Side-chain preferences of a minibinder against a DUF1016 family protein

An arginine on one of the target's helices stood out at this site, offering a long aliphatic stem for packing and a charged tip for salt bridges. The target was a DUF1016 family protein from Eubacteriales, possibly a single domain of it, and the binder was an 86-residue minibinder. All structures were predicted, and every binding outcome was computed from their interfaces rather than measured.

Target sequence: MNDAIISLNWGIGKRLSVELTGNNKPEYGKKVVAEVSKRLEQEYGSGFDKTSISRMIKFYQEFPDFEKVATLSQQLTWSHFVEILPIQDELKRDFYAAMCMQENWSVRTLRERKKSMLYERTAISKKPEERKEE

Starting binder sequence: MSEIAKYLLILLLILYIIAENLLEEGKSPKEVVKYLEKEIEEIEKTVKKYFEPEFTPEDRKIFEKIMKEIKKALKELKKEYEKEEQ

Here is the predicted structure of the unmutated complex.
């Protein structure tokens, strides 16, 4: 189930993010992350390699509110989140997540709209007082 | 393996690894058990709120069995450490 996969990845990200940020020893957090990745990959396959685990950590860090994640996961798949995670600007991330929800975009559509810079074009087409740069 | 069982076992494995590392860092067994109780309660709440409405009878049976066994194990560990504080 899509909700289960997204919730699992969020839960992994949360627990590992706490280990990476919750002490003054970065080596400790990195050790825990490496150990988790190794054991999960051995047991459950390449879906838990280091790159995937890093993505799960980033997922929690960018979407720390689980209720928001649970709402979005009703329409969005993990692949949608993978496309959104590289976006550093929070308003831009929220824009694309909201559009995927409202317009029921596929991952392919999401990629195309990102490449065409829809967020920027939408912000420019509105009156200046309606943009964050007012 | 059922998807709910996979979900629970993966998160429990991660909690186990974290618990081992907390002990190595010098956290007391009492602190580690308290951490585990909190995280397991959160997992149970998440499953009940977001996944239980879609459970098959097999999913429910597996979920209830796993949660019962984990809670029993935590109770036994908690009793052991609380005796040592006397």
């Amino acid at each position: 189930m899509n909700d289960a996969i997204i919730s699992l990845n969020w839960g992994i990200g949360k627990r590992l993010s706490v280990e990476l940020t919750g002490n003054n020893k970065p080596e400790y957090g990195k050790k825990v992350v490496a150990e988790v990745s190794k054991r999960l990959e051995q047991e459950y396959g390449s879906g838990f390699d280091k790159t995937s685990i890093s993505r799960m950590i980033k997922f929690y860090q960018e979407f720390p509110d689980f209720e928001k994640v649970a709402t979005l996961s009703q329409q969005l798949t993990w692949s949608h989140f993978v496309e959104i995670l590289p976006i550093q600007d929070e308003l831009k991330r929220d824009f694309y997540a909201a559009m995927c929800m409202q317009e029921n975009w596929s991952v392919r559509t999401l990629r195309e709209r990102k490449k065409s810079m829809l967020y920027e074009r939408t912000a420019i087409s509105k009156k200046p007082e309606e943009r964050k740069e007012e | 393996m059922s998807e709910i069982a996979k979900y629970l076992l993966i998160l429990l494995l991660i909690l186990y690894i974290i618990a081992e590392n907390l002990l190595e860092e010098g956290k007391s067994p009492k602190e580690v058990v308290k951490y585990l109780e909190k995280e397991i309660e959160e997992i149970e709440k998440t499953v009940k709120k977001y996944f239980e409405p879609e459970f098959t009878p097999e999913d429910r049976k597996i979920f209830e069995k796993i949660m019962k066994e984990i809670k029993k194990a935590l109770k036994e560990l908690k009793k052991e450490y609380e005796k040592e504080e006397q």

In the starting model, binder helix 1 lay along a hydrophobic strip formed by target Leu8, Ile12, Val36, Leu40, Tyr44 and Phe48. Helix 2 met that arginine, Arg15, and reached target Phe66 and Glu67. Each mutant was made in the incumbent, the best binder up to that point, and compared with it.

The p.Ile18Leu+p.Tyr50Phe mutant was predicted to bind less avidly than the incumbent. Leu18 in helix 1 touched target Arg15 as well as Glu19, while Phe50 in helix 2 kept target Phe66 but lost Ala70. Binder Asn21 also lost its hydrogen bond to target Glu35. Neither mutation could be blamed individually.

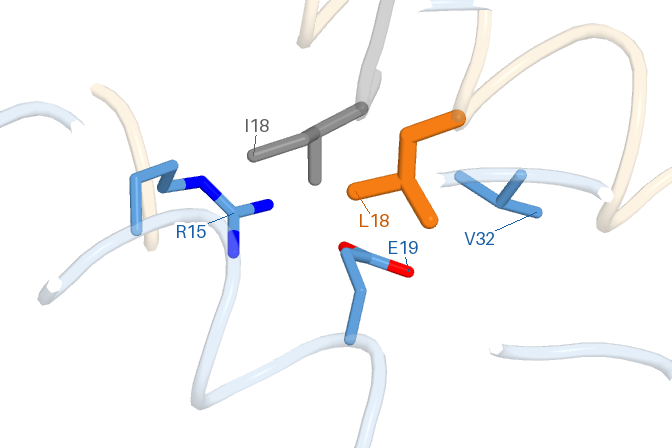
The p.Ile18Leu site with target Arg15, Glu19 and Val32, showing the old side chain in gray, the new in orange and target residues in blue. In every panel, a dashed line is a polar contact in that particular model; the text follows the consensus of the predictions, so the two can differ.

Against the target, p.Glu54Ile made for a worse predicted binder. The loop glutamate had rested against target Met1, close to the like charge of Asp3, whereas isoleucine touched Ala4. Removing that repulsion was evidently not enough, perhaps because binder Ile10 and Leu11 both lost contact with target Leu8.

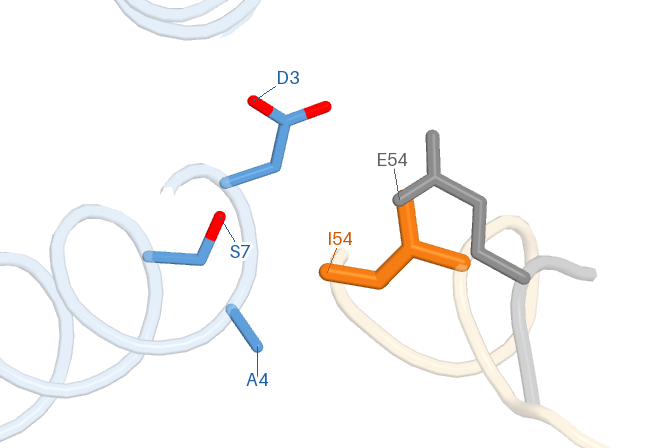
The p.Glu54Ile site with target Asp3, Ala4 and Ser7, the old binder superposed on the new pose.

The main effect of p.Tyr7Val was to weaken the predicted interaction greatly. Tyr7 in helix 1 had lain against target Ser7 and Leu8, and the mutant could not be placed reliably. The ring's bulk may have helped to seat the helix in this background.

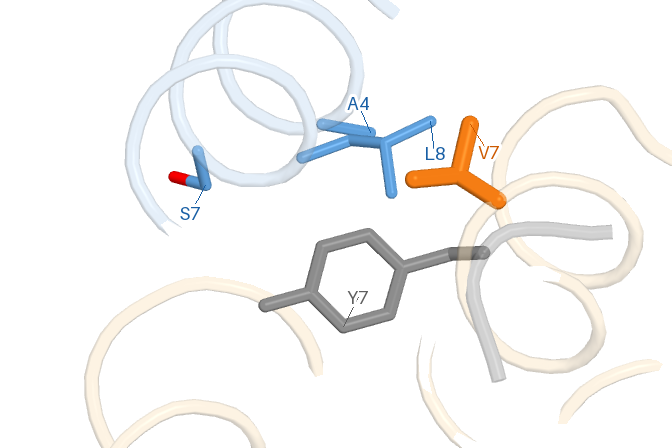
The p.Tyr7Val site with target Ala4, Ser7 and Leu8, the mutant superposed on the earlier pose.

After p.Lys27Leu+p.Phe51Tyr, the binder was expected to bind much more tightly, and it became the incumbent. Tyr51 in helix 2 kept the phenylalanine's contacts with target Ala4 and Ser7, reached Met1 and hydrogen-bonded to Ser7. Binder Glu42 also gained a salt bridge to target Arg15. Loop position 27 made no lasting contact in either form, so the new hydroxyl was the more obvious explanation, although it was not tested alone.

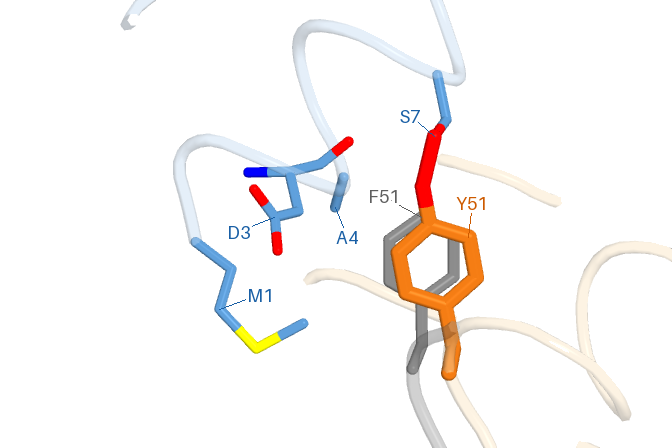
The p.Phe51Tyr site with target Met1, Asp3, Ala4 and Ser7.

As for p.Tyr7Glu, the binder ended up with worse predicted binding. Glutamate kept target Leu8 and exchanged Ser7 for Ala4, and the salt bridge from binder Lys49 to target Glu67 disappeared. A carboxylate was probably a poor partner for these nonpolar neighbours.

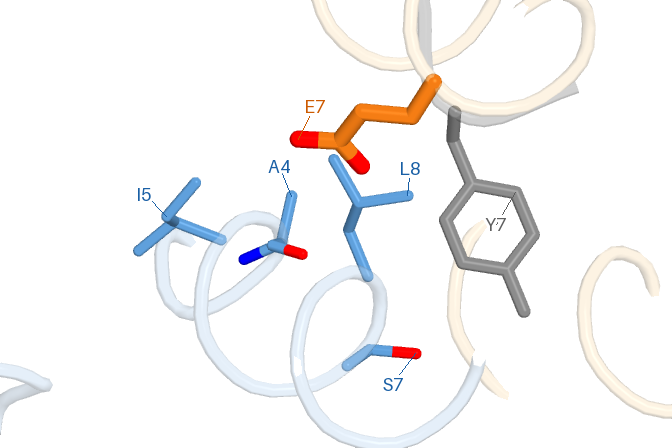
The p.Tyr7Glu site with target Ala4, Ile5, Ser7 and Leu8.

The p.Ile43Val mutant was predicted to bind less avidly than the incumbent. Both side chains, in helix 2, only grazed target Arg15, so the direct contacts explained little. The effect may have been indirect, since binder Glu42 lost its bridge to Arg15 and binder Leu11 left target Gly11.

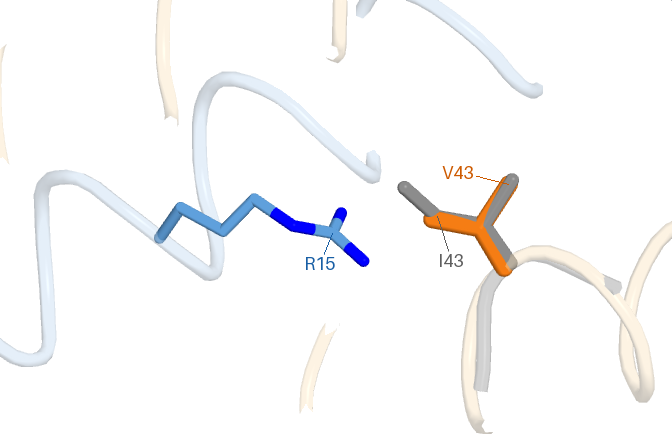
The p.Ile43Val site with target Arg15.

Against the target, p.Tyr7Phe+p.Glu24Asp+p.Tyr35Val+p.Glu39Asp gave a far worse binder in the prediction. Phe7 kept target Leu8 but lost Ser7, and Val35 brushed target Arg15 where tyrosine had brushed Glu19. Asp24 and Asp39 preserved the salt bridges to target Lys31 and Arg15, respectively, but helix 1 lost contacts with target Gly11, Ile12 and Tyr28. Keeping the charge pairs thus did not suffice.

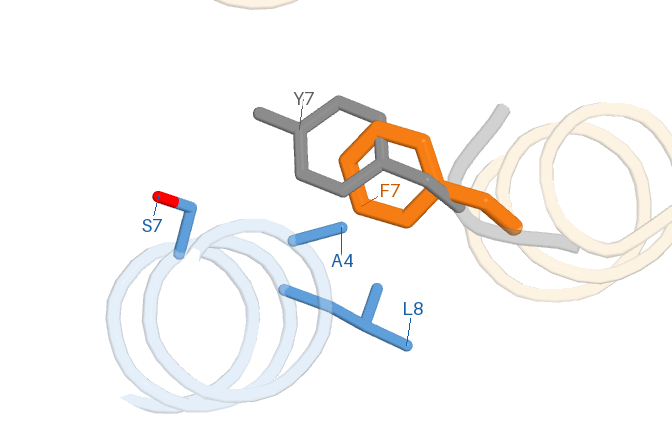
The p.Tyr7Phe site with target Ala4, Ser7 and Leu8.

The notable thing about p.Ile18Leu+p.Glu42Val was that it sharply weakened the modelled interaction, leaving no dependable pose. Binder Ile18 had lain against target Arg15 and Glu19, and binder Glu42 had bridged to target Lys14 and Arg15. Valine could not form those bridges, but Leu18 had now appeared in two mutants predicted to be weaker and was also suspect.

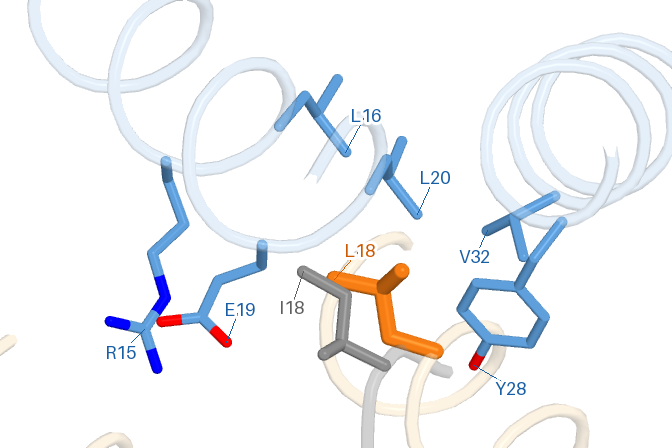
The p.Ile18Leu site with target Arg15, Leu16, Glu19, Leu20, Tyr28 and Val32.

After p.Glu3Asp+p.Ile14Leu+p.Leu22Ile+p.Tyr51Val, the binder was predicted to bind far more loosely, and its position became uncertain. Binder Glu3 and Leu22 had made only marginal contacts, whereas Ile14 had nestled among target Ile12, Val36 and Leu40, and Tyr51 had hydrogen-bonded to target Ser7. Reshaping the central side chain or removing the ring could each have contributed.

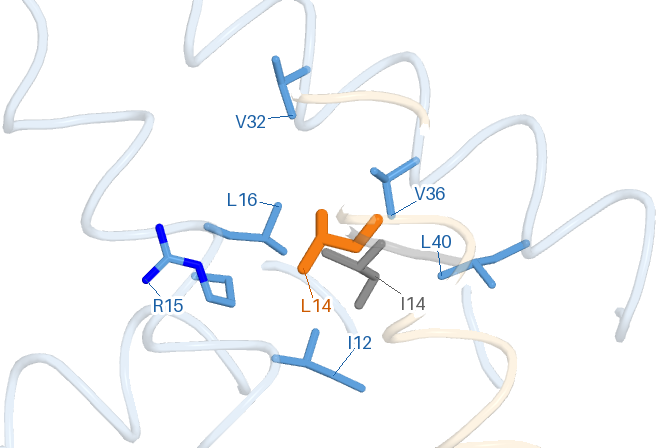
The p.Ile14Leu site with target Ile12, Arg15, Leu16, Val32, Val36 and Leu40.

As for p.Ile10Val, the binder ended up with better predicted binding and replaced the incumbent. Valine in helix 1 kept target Leu8, Ile12, Leu40 and Tyr44 while giving up Phe48. No added contact explained the gain, but the smaller branched side chain may have fitted this hydrophobic pocket more easily.

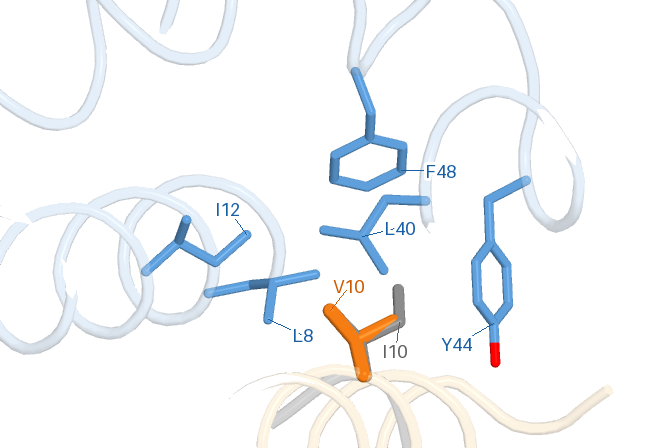
The p.Ile10Val site with target Leu8, Ile12, Leu40, Tyr44 and Phe48.

The p.Lys6Met+p.Leu9Val+p.Leu13Phe+p.Ile18Thr mutant was expected to bind far less avidly, and no trustworthy complex emerged. Binder Lys6 and Leu9 had only skimmed target Tyr44, while Leu13 had rested on target Arg39 and Leu40, and Ile18 on Glu19. A bulky ring at 13 or a small polar residue at 18 might have disrupted this face of helix 1.

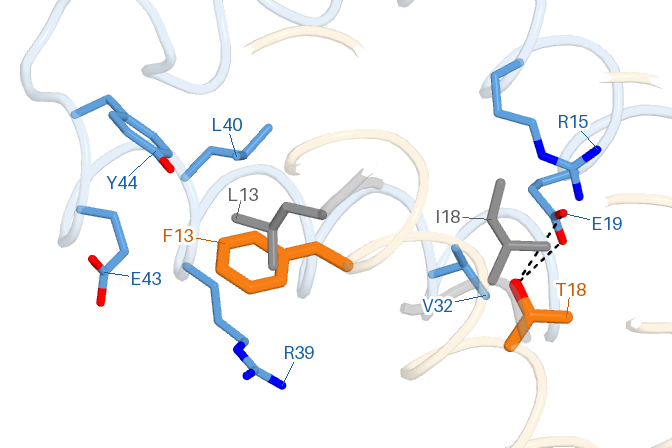
The p.Leu13Phe and p.Ile18Thr sites with target Arg15, Glu19, Arg39 and Leu40.

Against the target, p.Leu13Glu+p.Asn21Met made for a much poorer predicted binder. Glu13 kept target Leu40 but lost Arg39 and brought its negative charge near target Glu43. Met21 lay against target Lys31, Val32 and Glu35 without the hydrogen bonds that asparagine had made to Lys31 and Glu35. Repulsion and lost polar pairing were both plausible costs.

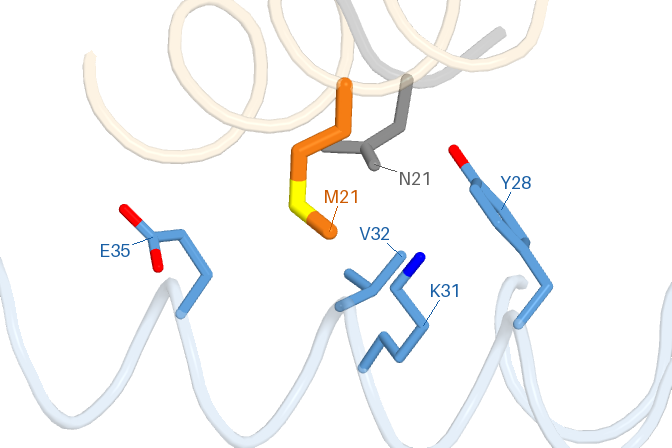
The p.Asn21Met site with target Tyr28, Lys31, Val32 and Glu35.

The effect of p.Leu8Ile+p.Leu22Arg+p.Tyr51Phe+p.Glu54Arg was to strengthen the predicted interaction, and this mutant became the incumbent. Arg22 in helix 1 turned a glancing contact into a salt bridge with target Glu19, and Arg54 in the loop bridged to target Asp3. Binder Ile8 made no stable contact, and Phe51 kept target Ala4 but lost the hydrogen bond to Ser7. The new charge pairs probably outweighed that loss, though neither was isolated.

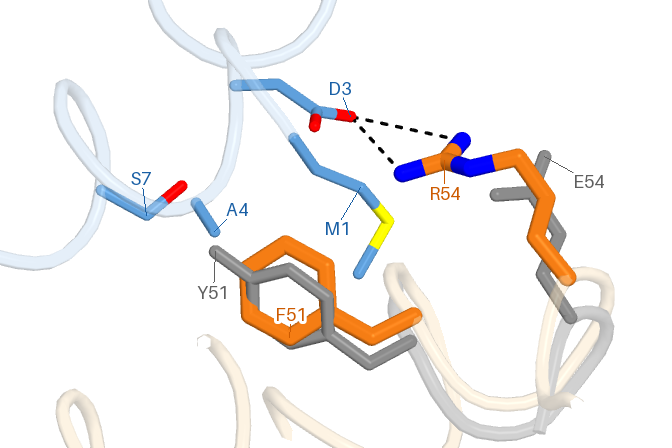
The p.Tyr51Phe and p.Glu54Arg sites with target Met1, Asp3, Ala4 and Ser7.

After p.Leu9Thr+p.Glu42Gln, the binder was expected to bind much as before, and the incumbent was retained. Thr9, like leucine, just reached target Tyr44. Gln42 gave up the salt bridges to target Lys14 and Arg15, suggesting that these were dispensable here and might not explain the earlier losses.

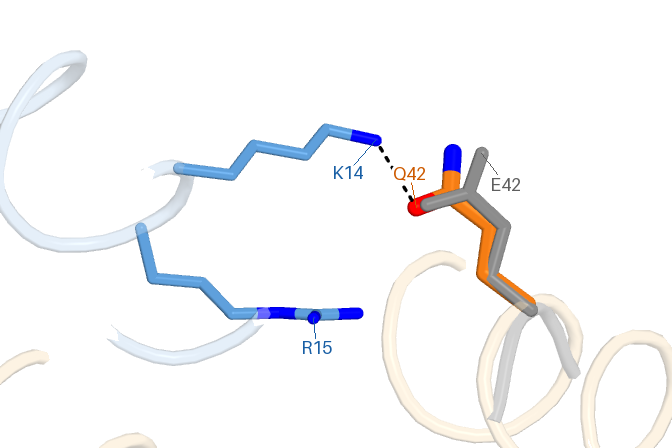
The p.Glu42Gln site with target Lys14 and Arg15.

As for p.Ile4Phe+p.Leu13Met+p.Leu15Pro+p.Glu39Asp, the binder ended up with far worse predicted binding and a shifted pose. Binder position 4 stayed clear of the target, Met13 exchanged target Arg39 for Tyr44, and Asp39 still bridged to target Arg15. Pro15 lost leucine's light contact with that arginine. Because proline cannot donate a backbone hydrogen bond, distortion of helix 1 was a likely cause.

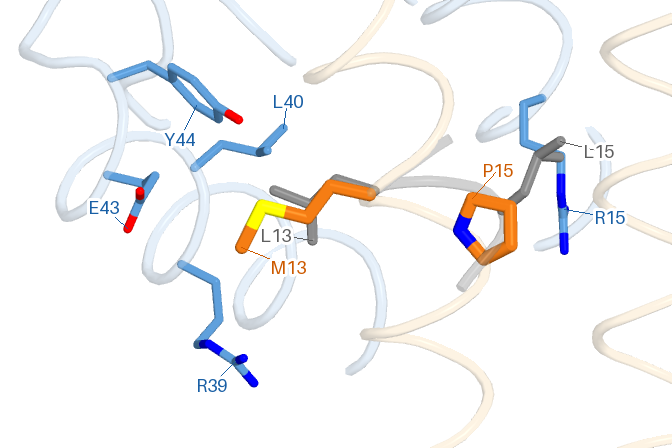
The p.Leu13Met and p.Leu15Pro sites with target Arg15, Arg39, Leu40 and Tyr44.

The p.Glu3Asp+p.Arg22Phe mutant was predicted to bind less avidly than the incumbent. Binder Asp3 reproduced the glutamate's contacts with target Met1 and Ala4, including a hydrogen bond to the Met1 backbone. Phe22 touched target Glu19 but could not pair with its charge, pointing to the lost salt bridge as the likelier cause.

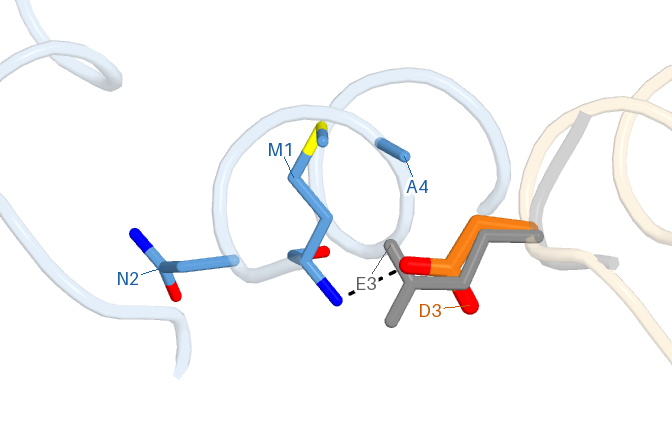
The p.Glu3Asp site with target Met1, Asn2 and Ala4.

Against the target, a repeat of p.Tyr7Val gave an essentially unchanged predicted binder and was not carried forward. Valine kept target Leu8 and touched Ala4 in place of Ser7. The same mutation had been very costly in the starting design, so the mutations acquired since had perhaps reduced the reliance on this ring.

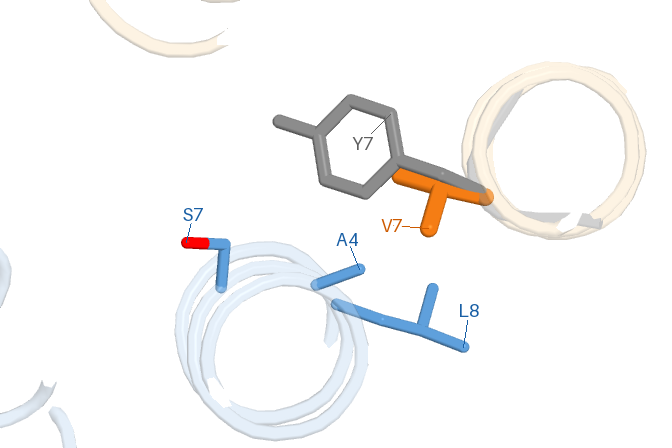
The p.Tyr7Val site with target Ala4, Ser7 and Leu8.

The best design overall carried p.Leu8Ile+p.Ile10Val+p.Leu22Arg+p.Lys27Leu+p.Glu54Arg, with position 51 back at phenylalanine. Its interface was modelled with confidence, and its predicted binding was far better than at the start.

Final binder sequence: MSEIAKYILVLLLILYIIAENRLEEGLSPKEVVKYLEKEIEEIEKTVKKYFEPRFTPEDRKIFEKIMKEIKKALKELKKEYEKEEQ

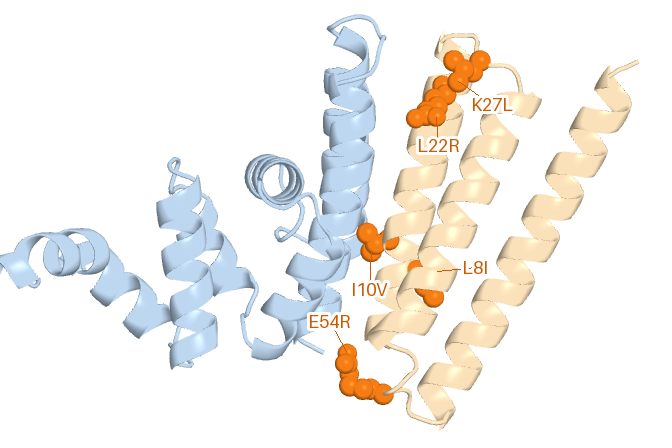
The final complex, with the target in pale blue, the binder in pale orange and side chains differing from the start as orange spheres.

Overall, the predictions favored an unbroken helix 1 presenting aliphatic side chains to the target's hydrophobic strip and its margins, through binder Val10, Leu11, Leu13, Ile14, Ile17 and Ile18. Valine was preferred to isoleucine at binder position 10, and isoleucine to valine at 43. Position 7 accepted tyrosine or, in the final background, valine, while position 51 served with either tyrosine or phenylalanine.

Around this core, the predictions favored complementary polar groups: binder Arg22 and Arg54 against target Glu19 and Asp3, and binder Asn21 against target Glu35. Binder Glu24, Glu39 and Lys49 paired with target Lys31, Arg15 and Glu67, while the charge at binder position 42 appeared optional. The models argued against glutamate at binder position 7 and isoleucine at 54. On evidence from combined mutants only, they also disfavored proline within helix 1, an acid near target Glu43, and replacement of binder Leu13, Ile14, Ile18 or Asn21.